# Reshaping an antibody against a DinB-like protein

The surface covered by the antibody was a mixed one: helices bearing charged, hydrophobic and histidine side chains, flanked by loops and short strands. It belonged to a DinB-like domain-containing protein from Sporosarcina.

Target sequence: MGALQQFSMARGYTLGLVKRVDEQVWDAQPEGFSNTIRWNVGHIYSLTEDLLNRAMNDYPVDKLEWAEFFAPGTSPSTWPSTPPAKEELFAAMKDQGKRISQLTEQQLVHQLSTPISIGKFITMETAEEVLQFLTWHEGMHAGLIDGLLKVNK

The binder was an Fv, with a heavy chain (HC) and a light chain (LC) numbered sequentially rather than by an antibody scheme.

Starting sequences: VH: QVQLQQPGAELVKPGASVKMSCKASGYDFTRSLLTWVKQRPGQGLEWIGDIYVGPGVTNYNEKFKSKATLTVDTSSSTAYMQLRSLTSEDSAVYYCARNAYGLPGGFYALGYWGQGTSVTVSS VL: DIVLTQSPVSLAVSLGQRATISCRASESNNFDYVNDMYWYQQKPGQAPKLLIYRTNKLASGIPARFSGSGSRTDFTLTIHPVEADDVATYYCQQNDGNVVTFGGGTKLEIK

Backbone model:
Amino acid sequence: MGALQQFSMARGYTLGLVKRVDEQVWDAQPEGFSNTIRWNVGHIYSLTEDLLNRAMNDYPVDKLEWAEFFAPGTSPSTWPSTPPAKEELFAAMKDQGKRISQLTEQQLVHQLSTPISIGKFITMETAEEVLQFLTWHEGMHAGLIDGLLKVNK
Amino acid sequence: QVQLQQPGAELVKPGASVKMSCKASGYDFTRSLLTWVKQRPGQGLEWIGDIYVGPGVTNYNEKFKSKATLTVDTSSSTAYMQLRSLTSEDSAVYYCARNAYGLPGGFYALGYWGQGTSVTVSS
Amino acid sequence: DIVLTQSPVSLAVSLGQRATISCRASESNNFDYVNDMYWYQQKPGQAPKLLIYRTNKLASGIPARFSGSGSRTDFTLTIHPVEADDVATYYCQQNDGNVVTFGGGTKLEIK
Repeated sequence: MGALQQFSMARGYTLGLVKRVDEQVWDAQPEGFSNTIRWNVGHIYSLTEDLLNRAMNDYPVDKLEWAEFFAPGTSPSTWPSTPPAKEELFAAMKDQGKRISQLTEQQLVHQLSTPISIGKFITMETAEEVLQFLTWHEGMHAGLIDGLLKVNK
Repeated sequence: QVQLQQPGAELVKPGASVKMSCKASGYDFTRSLLTWVKQRPGQGLEWIGDIYVGPGVTNYNEKFKSKATLTVDTSSSTAYMQLRSLTSEDSAVYYCARNAYGLPGGFYALGYWGQGTSVTVSS
Repeated sequence: DIVLTQSPVSLAVSLGQRATISCRASESNNFDYVNDMYWYQQKPGQAPKLLIYRTNKLASGIPARFSGSGSRTDFTLTIHPVEADDVATYYCQQNDGNVVTFGGGTKLEIK
């Protein structure tokens, strides 16, 4: 219901930012930052795939190999090889948004067999609650992307 | 098939060093996180450290930071662990293990294990 | 470091019955926003083998009679029905993004 609309708004904002990032800025890592725009975009994508896969047995996980670049605990310094291209990341983000927009109300109210706990702050018991967390998570990282973009002007 | 080959046994003297190998095959060696684990006879598993093979970035258990050095040779697809200043406390089986990055959410799981190198420190 | 306490240290279970192994973490893990637990089986003279990843997902080739559950600090490995092939020591493991720790192990025997 409202969760899908909020997620779509967050994804639209992220895509708008990413579309405007010049190639030379994607991998800039100013002092004080632990990562880059490329990492933040990949991280949004990979965590969204991971948590939705936990929330729904039939969620099709795409780009499994990207976890080695973008899973929590990774950074540009741990990258094993050339990371995904900007165009590849942008296309994947659009595709993910499309797949998520097709989730049904029945899928969203589904009770998780194993609740997902985030620190001591929240325990998520439905796919809808996971999607609400992912919306917040994307907003946080989109803020970091915007900050990185502004600092590298 | 993913395989991690380790030598079966090493007999070494107190105070010496030993360098043991973990030869990988069946996958792109540079795209893995390799972990080293100690197990003394009749005891549990203890994490020594890990290495991101591609960039060569290491992370050590503080307990082993002065004892162990992890390296890789990508041309031979081989990881190494060197233990220095050996004592009887270092007598153990040492395993190398690779992450299960091919599984959804499996990046930090130790999905593939070598058979272990049994190190015996004796005079 | 996060200490993992397994209980019981050992148990004996009749064939066909349920074995339940507990793993308790000393504190909640904030890594990856989600607390995960991994489980390994080690038979005598062999390397450990991954059973469960992401708290409740079976590793490849692991039979459905193994299951994992839990969240935050309390996790459980369940074997039902127990078979003779399950005689082994079982370890839980966590990764907090920096330090990896294992539980002390639980030895399963057949009655």

All structures and binding changes here came from computer predictions, not experiments. Each design was built on, and compared with, the best one so far, called the reference.

## 1. HC arginine 31 to aspartate

Changing HC arginine 31 to aspartate made the antibody far less likely to bind, by the model. In CDR-H1, the arginine had rested against target Glu68 and formed a salt bridge with it. Aspartate would put like charges together, which may be why the complex could no longer be modelled reliably.

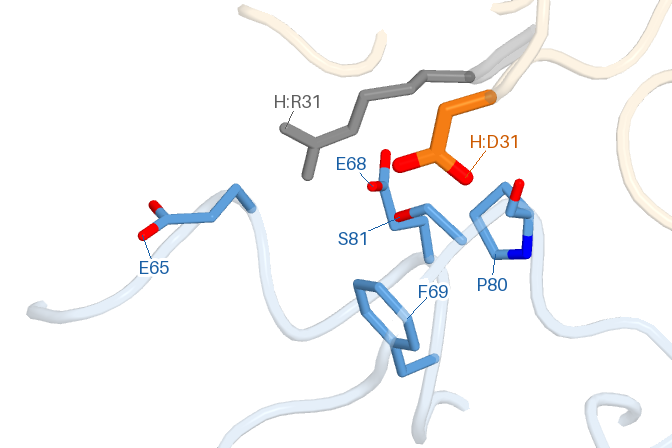
HC arginine 31 to aspartate, overlaid on the reference pose near target Glu68 and Pro80, with the old side chain gray, the new one orange and target residues blue. In every panel, a dashed line is a polar contact in that particular model; the description keeps to bonds found in a majority of the models.

## 2. Four replacements in CDR-H3 and CDR-L1

This design combined HC tyrosine 101 to phenylalanine, HC tyrosine 108 to alanine, LC serine 28 to arginine and LC aspartate 36 to leucine. It ranked far lower, and its placement was uncertain.

HC Tyr101 had only grazed target Leu64 and Glu68, but HC Tyr108 had hydrogen-bonded to the backbone of target Pro72, and LC Asp36 had paired with target Arg54. Alanine and leucine could not supply those polar groups, while the new arginine added positive charge where serine had met target Lys120. Any of these could have contributed.

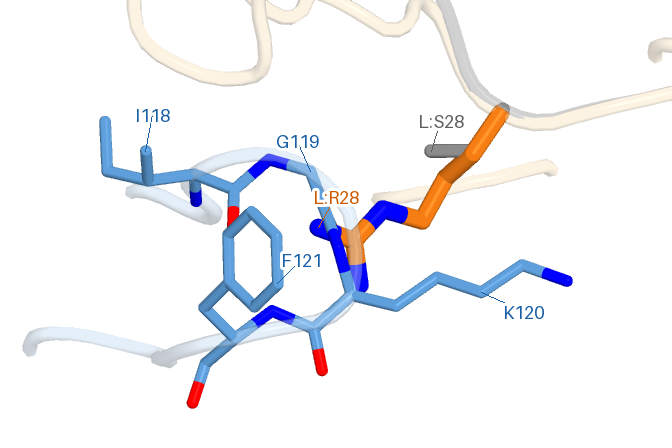
LC serine 28 to arginine, overlaid on the reference pose beside target Gly119, Lys120 and Phe121.

## 3. HC arginine 31 to asparagine

With HC arginine 31 changed to asparagine, predicted binding was much worse, and no dependable pose emerged. A neutral amide would not repel target Glu68, so the loss of arginine's charge or reach seemed damaging enough by itself.

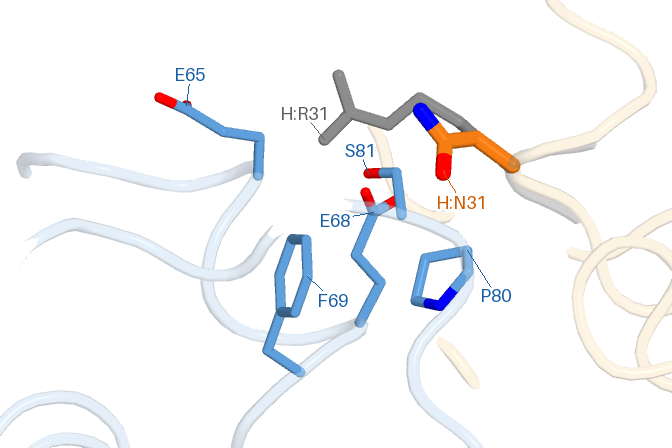
HC arginine 31 to asparagine, superposed on the reference pose near target Glu65, Glu68 and Pro80.

## 4. HC glycine 54 to serine

The replacement of HC glycine 54 with serine ranked far lower. This CDR-H2 glycine had merely brushed target Pro80, and the variant could not be placed with confidence, so contacts explained little. Glycine may have allowed a backbone turn or a close approach that a side chain hindered.

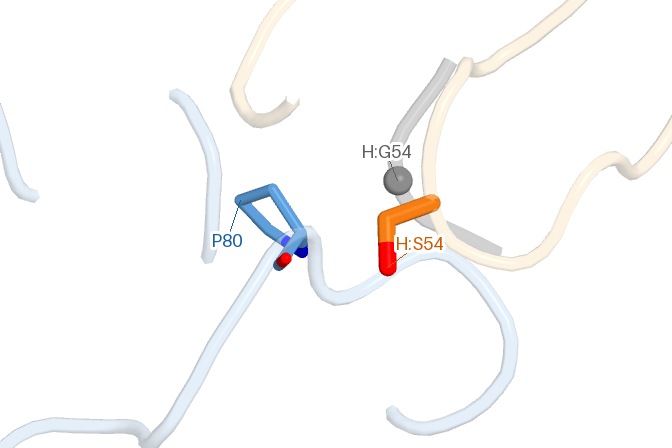
HC glycine 54 to serine, overlaid on the reference pose next to target Pro80.

## 5. HC arginine 31 to glutamate

Taking HC arginine 31 to glutamate also left the antibody much less likely to bind, by the model, with its position unresolved. Glutamate was longer than aspartate, but equally unable to pair with target Glu68. The missing positive charge was the simplest reading of all three replacements here.

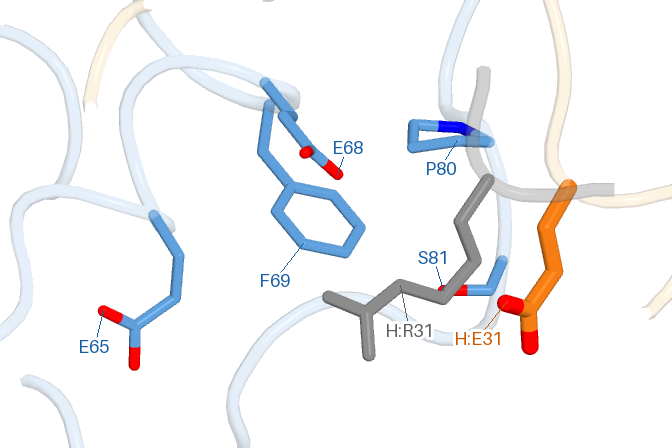
HC arginine 31 to glutamate, with target Glu65, Glu68, Phe69 and Pro80.

## 6. Four replacements in CDR-H3, CDR-L1 and CDR-L2

HC phenylalanine 107 to tryptophan came together with LC serine 28 to alanine, LC asparagine 35 to leucine and LC arginine 54 to glutamate. The combination was predicted to bind far worse.

HC Phe107 had lain against target Ala67, Glu68 and Thr74, LC Ser28 against Lys120, and LC Asn35 lightly against Ser117 and Gly119. LC Arg54 had formed a salt bridge with target Asp50 and a hydrogen bond with Asn53, despite lying against the target's own Arg54. Reversing its charge was a plausible culprit, but the changes were not separated and no trustworthy pose remained.

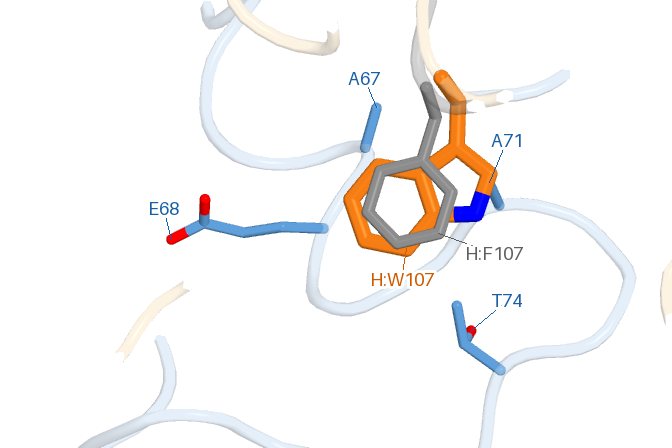
HC phenylalanine 107 to tryptophan, laid onto the reference pose among target Ala67, Glu68, Ala71 and Thr74.

## 7. LC aspartate 36 to glycine

On its own, LC aspartate 36 to glycine ranked far lower and gave no reliable complex. It removed the CDR-L1 carboxylate that had paired with target Arg54, suggesting that this salt bridge mattered, although glycine could also have loosened the loop.

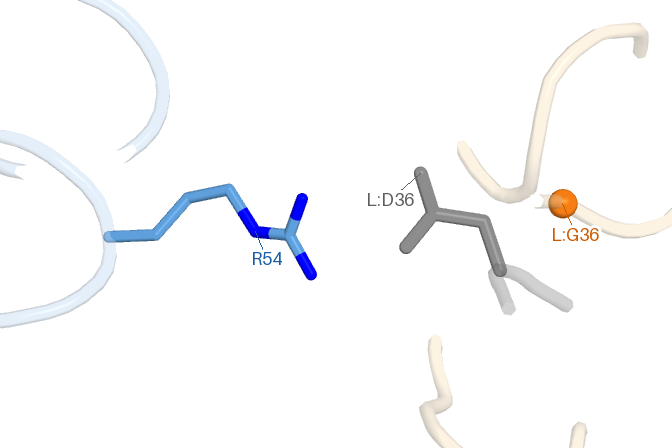
LC aspartate 36 to glycine, shown with target Arg54.

## 8. HC glycine 54 to histidine

Predicted binding was far worse after HC glycine 54 to histidine. Again the model could not settle on a placement. Since both a small serine and a bulky ring had fared badly near target Pro80, this position appeared to favor having no side chain.

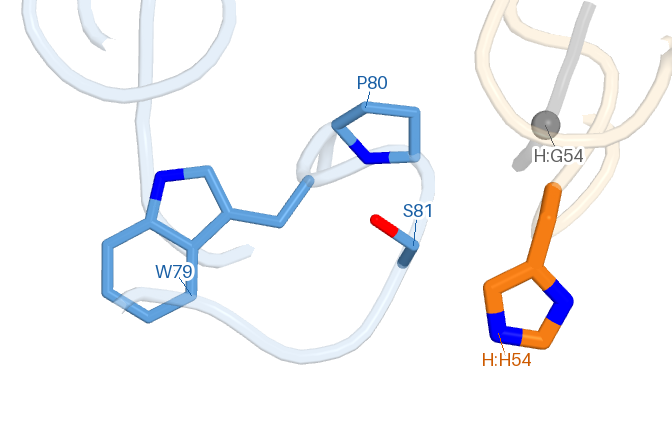
HC glycine 54 to histidine, near target Trp79, Pro80 and Ser81.

## 9. Four replacements in CDR-H2 and CDR-L1

Here HC glycine 54 to alanine joined LC asparagine 30 to tyrosine, LC asparagine 35 to proline and LC aspartate 36 to asparagine. The design ranked much lower, without a credible pose.

LC Asn30 had skimmed target Gly119, and LC Asn35 both Ser117 and Gly119. Their replacements could not be judged separately, because the design also gave up the HC glycine and the charge facing target Arg54, both at positions that had already been sensitive.

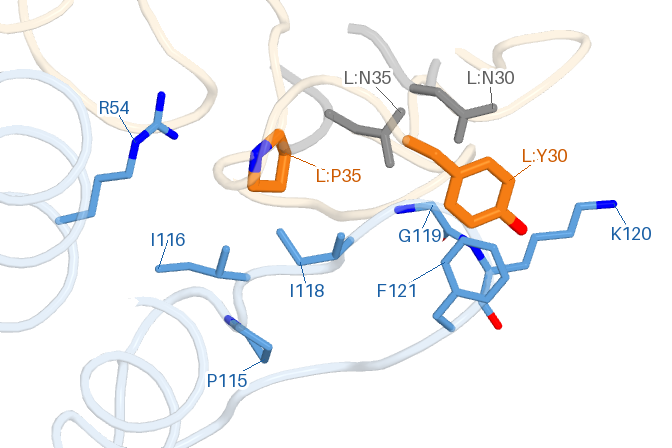
LC asparagine 30 to tyrosine and asparagine 35 to proline, overlaid on the reference pose by target Arg54, Ile116, Ile118 and Gly119.

## 10. LC valine 34 to proline

The change of LC valine 34 to proline made the antibody far more likely to bind, by the model, and this design became the reference. Valine had contacted target Arg54 and Ile116, whereas proline nestled against Leu51, Ile116 and Ile118.

Nearby, LC Asn30 gained a main-chain hydrogen bond with target Gly119, and LC Phe31 met target Phe121. The compact ring probably suited the hydrophobic patch while holding CDR-L1 in a shape that matched the adjoining strands.

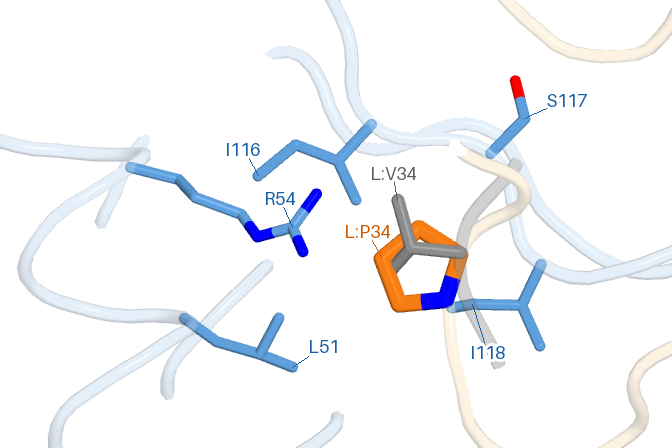
LC valine 34 to proline, among target Leu51, Arg54, Ile116 and Ile118.

## 11. Four replacements across both chains

HC tyrosine 52 to tryptophan was combined with LC asparagine 29 to phenylalanine, LC asparagine 56 to serine and LC glycine 97 to leucine. The design ranked higher, and all four were carried into the new reference.

The larger HC Trp52 kept the contact with target Thr78 and added Thr74, which HC Phe107 relinquished. LC Phe29 made a main-chain hydrogen bond with target Gly119, where asparagine had lacked a steady partner. LC Ser56 preserved the hydrogen bond to target Thr114 and also fitted against it. LC Leu97 made no consistent contact, although glycine had grazed target Pro72 and Gly73.

Elsewhere, LC Asn35 formed a backbone bond with target Ser117, and LC Ser28 settled against target Lys120. No single replacement could be credited.

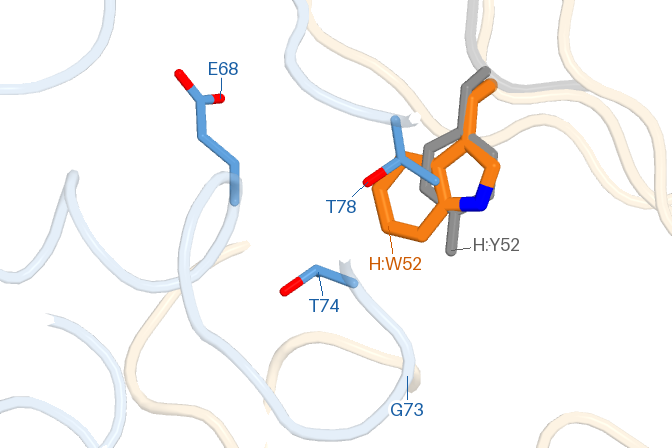
HC tyrosine 52 to tryptophan, with target Glu68, Gly73, Thr74 and Thr78.

## 12. LC proline 34 to tyrosine

Exchanging LC proline 34 for tyrosine gave a design predicted to bind far worse. Tyrosine retained the reference's contacts with target Leu51, Arg54 and Ile118 and reached Leu47 and Asp50, but left Ile116.

Although LC Phe31 gained target Trp136, LC Asn30 lost its backbone bond to target Gly119, LC Tyr33 left target Leu47, and HC Tyr108 stopped packing against target Pro72. Extra reach apparently could not make up for proline's compactness and backbone restraint.

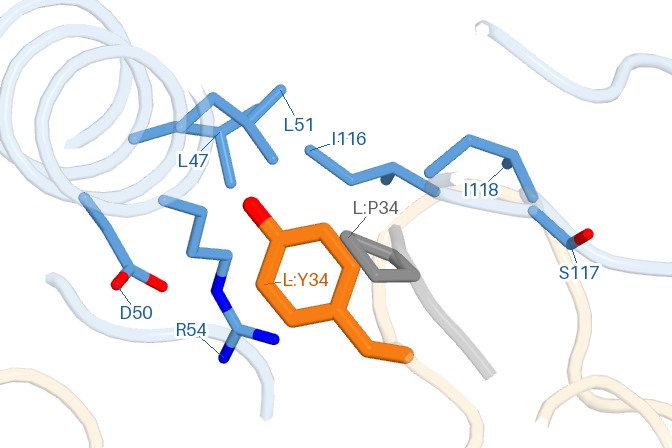
LC proline 34 to tyrosine, surrounded by target Leu47, Asp50, Leu51, Ile116 and Ile118.

## 13. LC phenylalanine 29 to tyrosine

LC phenylalanine 29 to tyrosine was predicted to bind better and was kept in the reference. The residue traded its backbone bond with target Gly119 for packing against Lys120, while LC Ser28 switched from packing against that lysine to a main-chain hydrogen bond with it.

LC Phe31 gained target Trp136 and Met140, though LC Tyr33 lost its contact with target Leu47 and its hydrogen bond to Asp50. The added hydroxyl had no evident partner, so the benefit may have come from the loop reseating.

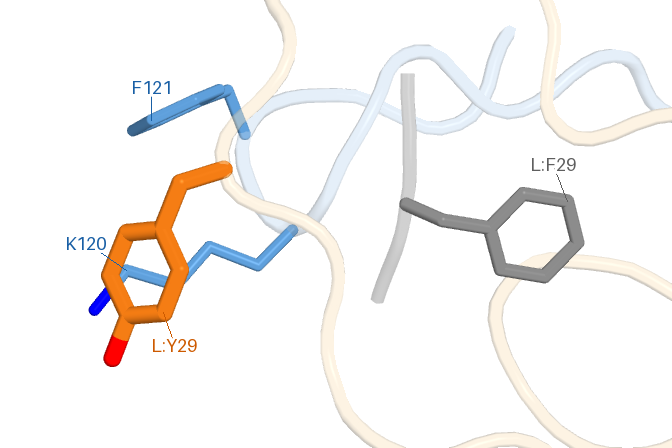
LC phenylalanine 29 to tyrosine beside target Lys120 and Phe121, with the earlier binder laid onto the new pose.

## 14. Four replacements in CDR-H3 and CDR-L1

This design carried HC leucine 103 to tryptophan, LC glutamate 27 to aspartate, LC tyrosine 29 to tryptophan and LC phenylalanine 31 to lysine. By the model, it was far less likely to bind.

HC Trp103 kept target Asp50 and Leu64 but exchanged Glu49, Asn53 and Val61 for Ser46, Ala67 and Ala71. It may have displaced HC Pro104, which lost target Ser46 and Ala67. LC Trp29 had no steady contact, and LC Lys31 only brushed target Ile118, abandoning Phe121, Trp136 and Met140. The lost hydrophobic packing plausibly outweighed a new salt bridge from LC Asp27 to target Lys120, though no change was isolated.

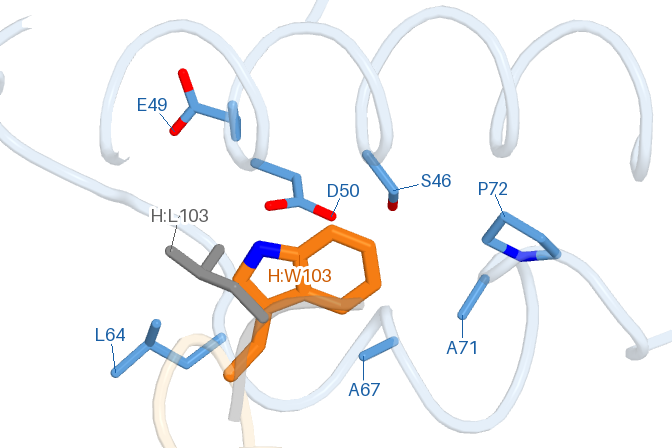
HC leucine 103 to tryptophan, with target Ser46, Glu49, Asp50, Leu64 and Ala67.

## 15. LC aspartate 32 to valine

Changing LC aspartate 32 to valine ranked far lower. The carboxylate had hydrogen-bonded to target His43, His137 and His141, while valine made only glancing contact with Ile118 and Phe133. HC Leu103 also lost target Glu49 and Asp50. Despite some new packing elsewhere, leaving the histidines without a polar partner was the likely cost.

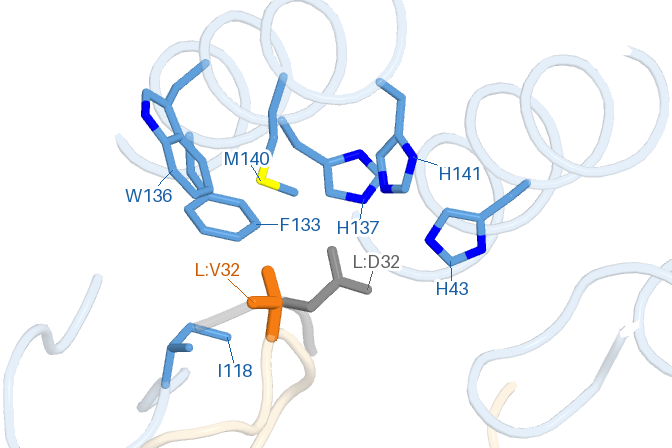
LC aspartate 32 to valine, with target His43, Ile118, Phe133, His137 and His141.

## What the target favored

Design 13 was the best overall, ranking far higher than the start, with a confidently modelled interface. It carried HC Trp52 and LC Tyr29, Pro34, Ser56 and Leu97.

Final sequences: VH: QVQLQQPGAELVKPGASVKMSCKASGYDFTRSLLTWVKQRPGQGLEWIGDIWVGPGVTNYNEKFKSKATLTVDTSSSTAYMQLRSLTSEDSAVYYCARNAYGLPGGFYALGYWGQGTSVTVSS VL: DIVLTQSPVSLAVSLGQRATISCRASESYNFDYPNDMYWYQQKPGQAPKLLIYRTSKLASGIPARFSGSGSRTDFTLTIHPVEADDVATYYCQQNDLNVVTFGGGTKLEIK

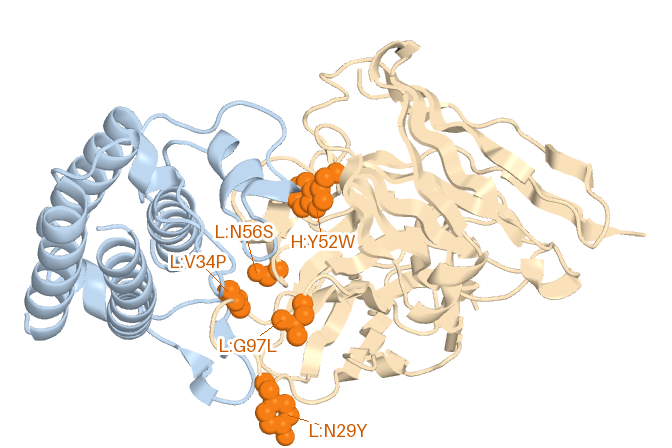
The final complex, with the target pale blue, the binder pale orange and side chains differing from the start as orange spheres.

The predictions favored complementary polar groups: HC Arg31 opposite target Glu68, LC Asp36 opposite target Arg54, and LC Asp32 at the histidine cluster. They also favored a compact, rigid LC Pro34 against target Leu51, Ile116 and Ile118, and tyrosine over phenylalanine at LC position 29, with CDR-L1 making backbone bonds along target Ser117 to Lys120.

Other supports were never tested alone: aromatic LC Phe31 against target Phe121, Trp136 and Met140, LC Arg54 at target Asp50, HC Leu103 and Phe107 on the helices, and HC Trp52 and Tyr108 on the target loop region around Pro72 to Thr78.

The predictions argued against removing or reversing the paired charges, facing the histidines with a hydrophobic residue, putting a large ring at LC position 34, or adding a side chain to HC Gly54.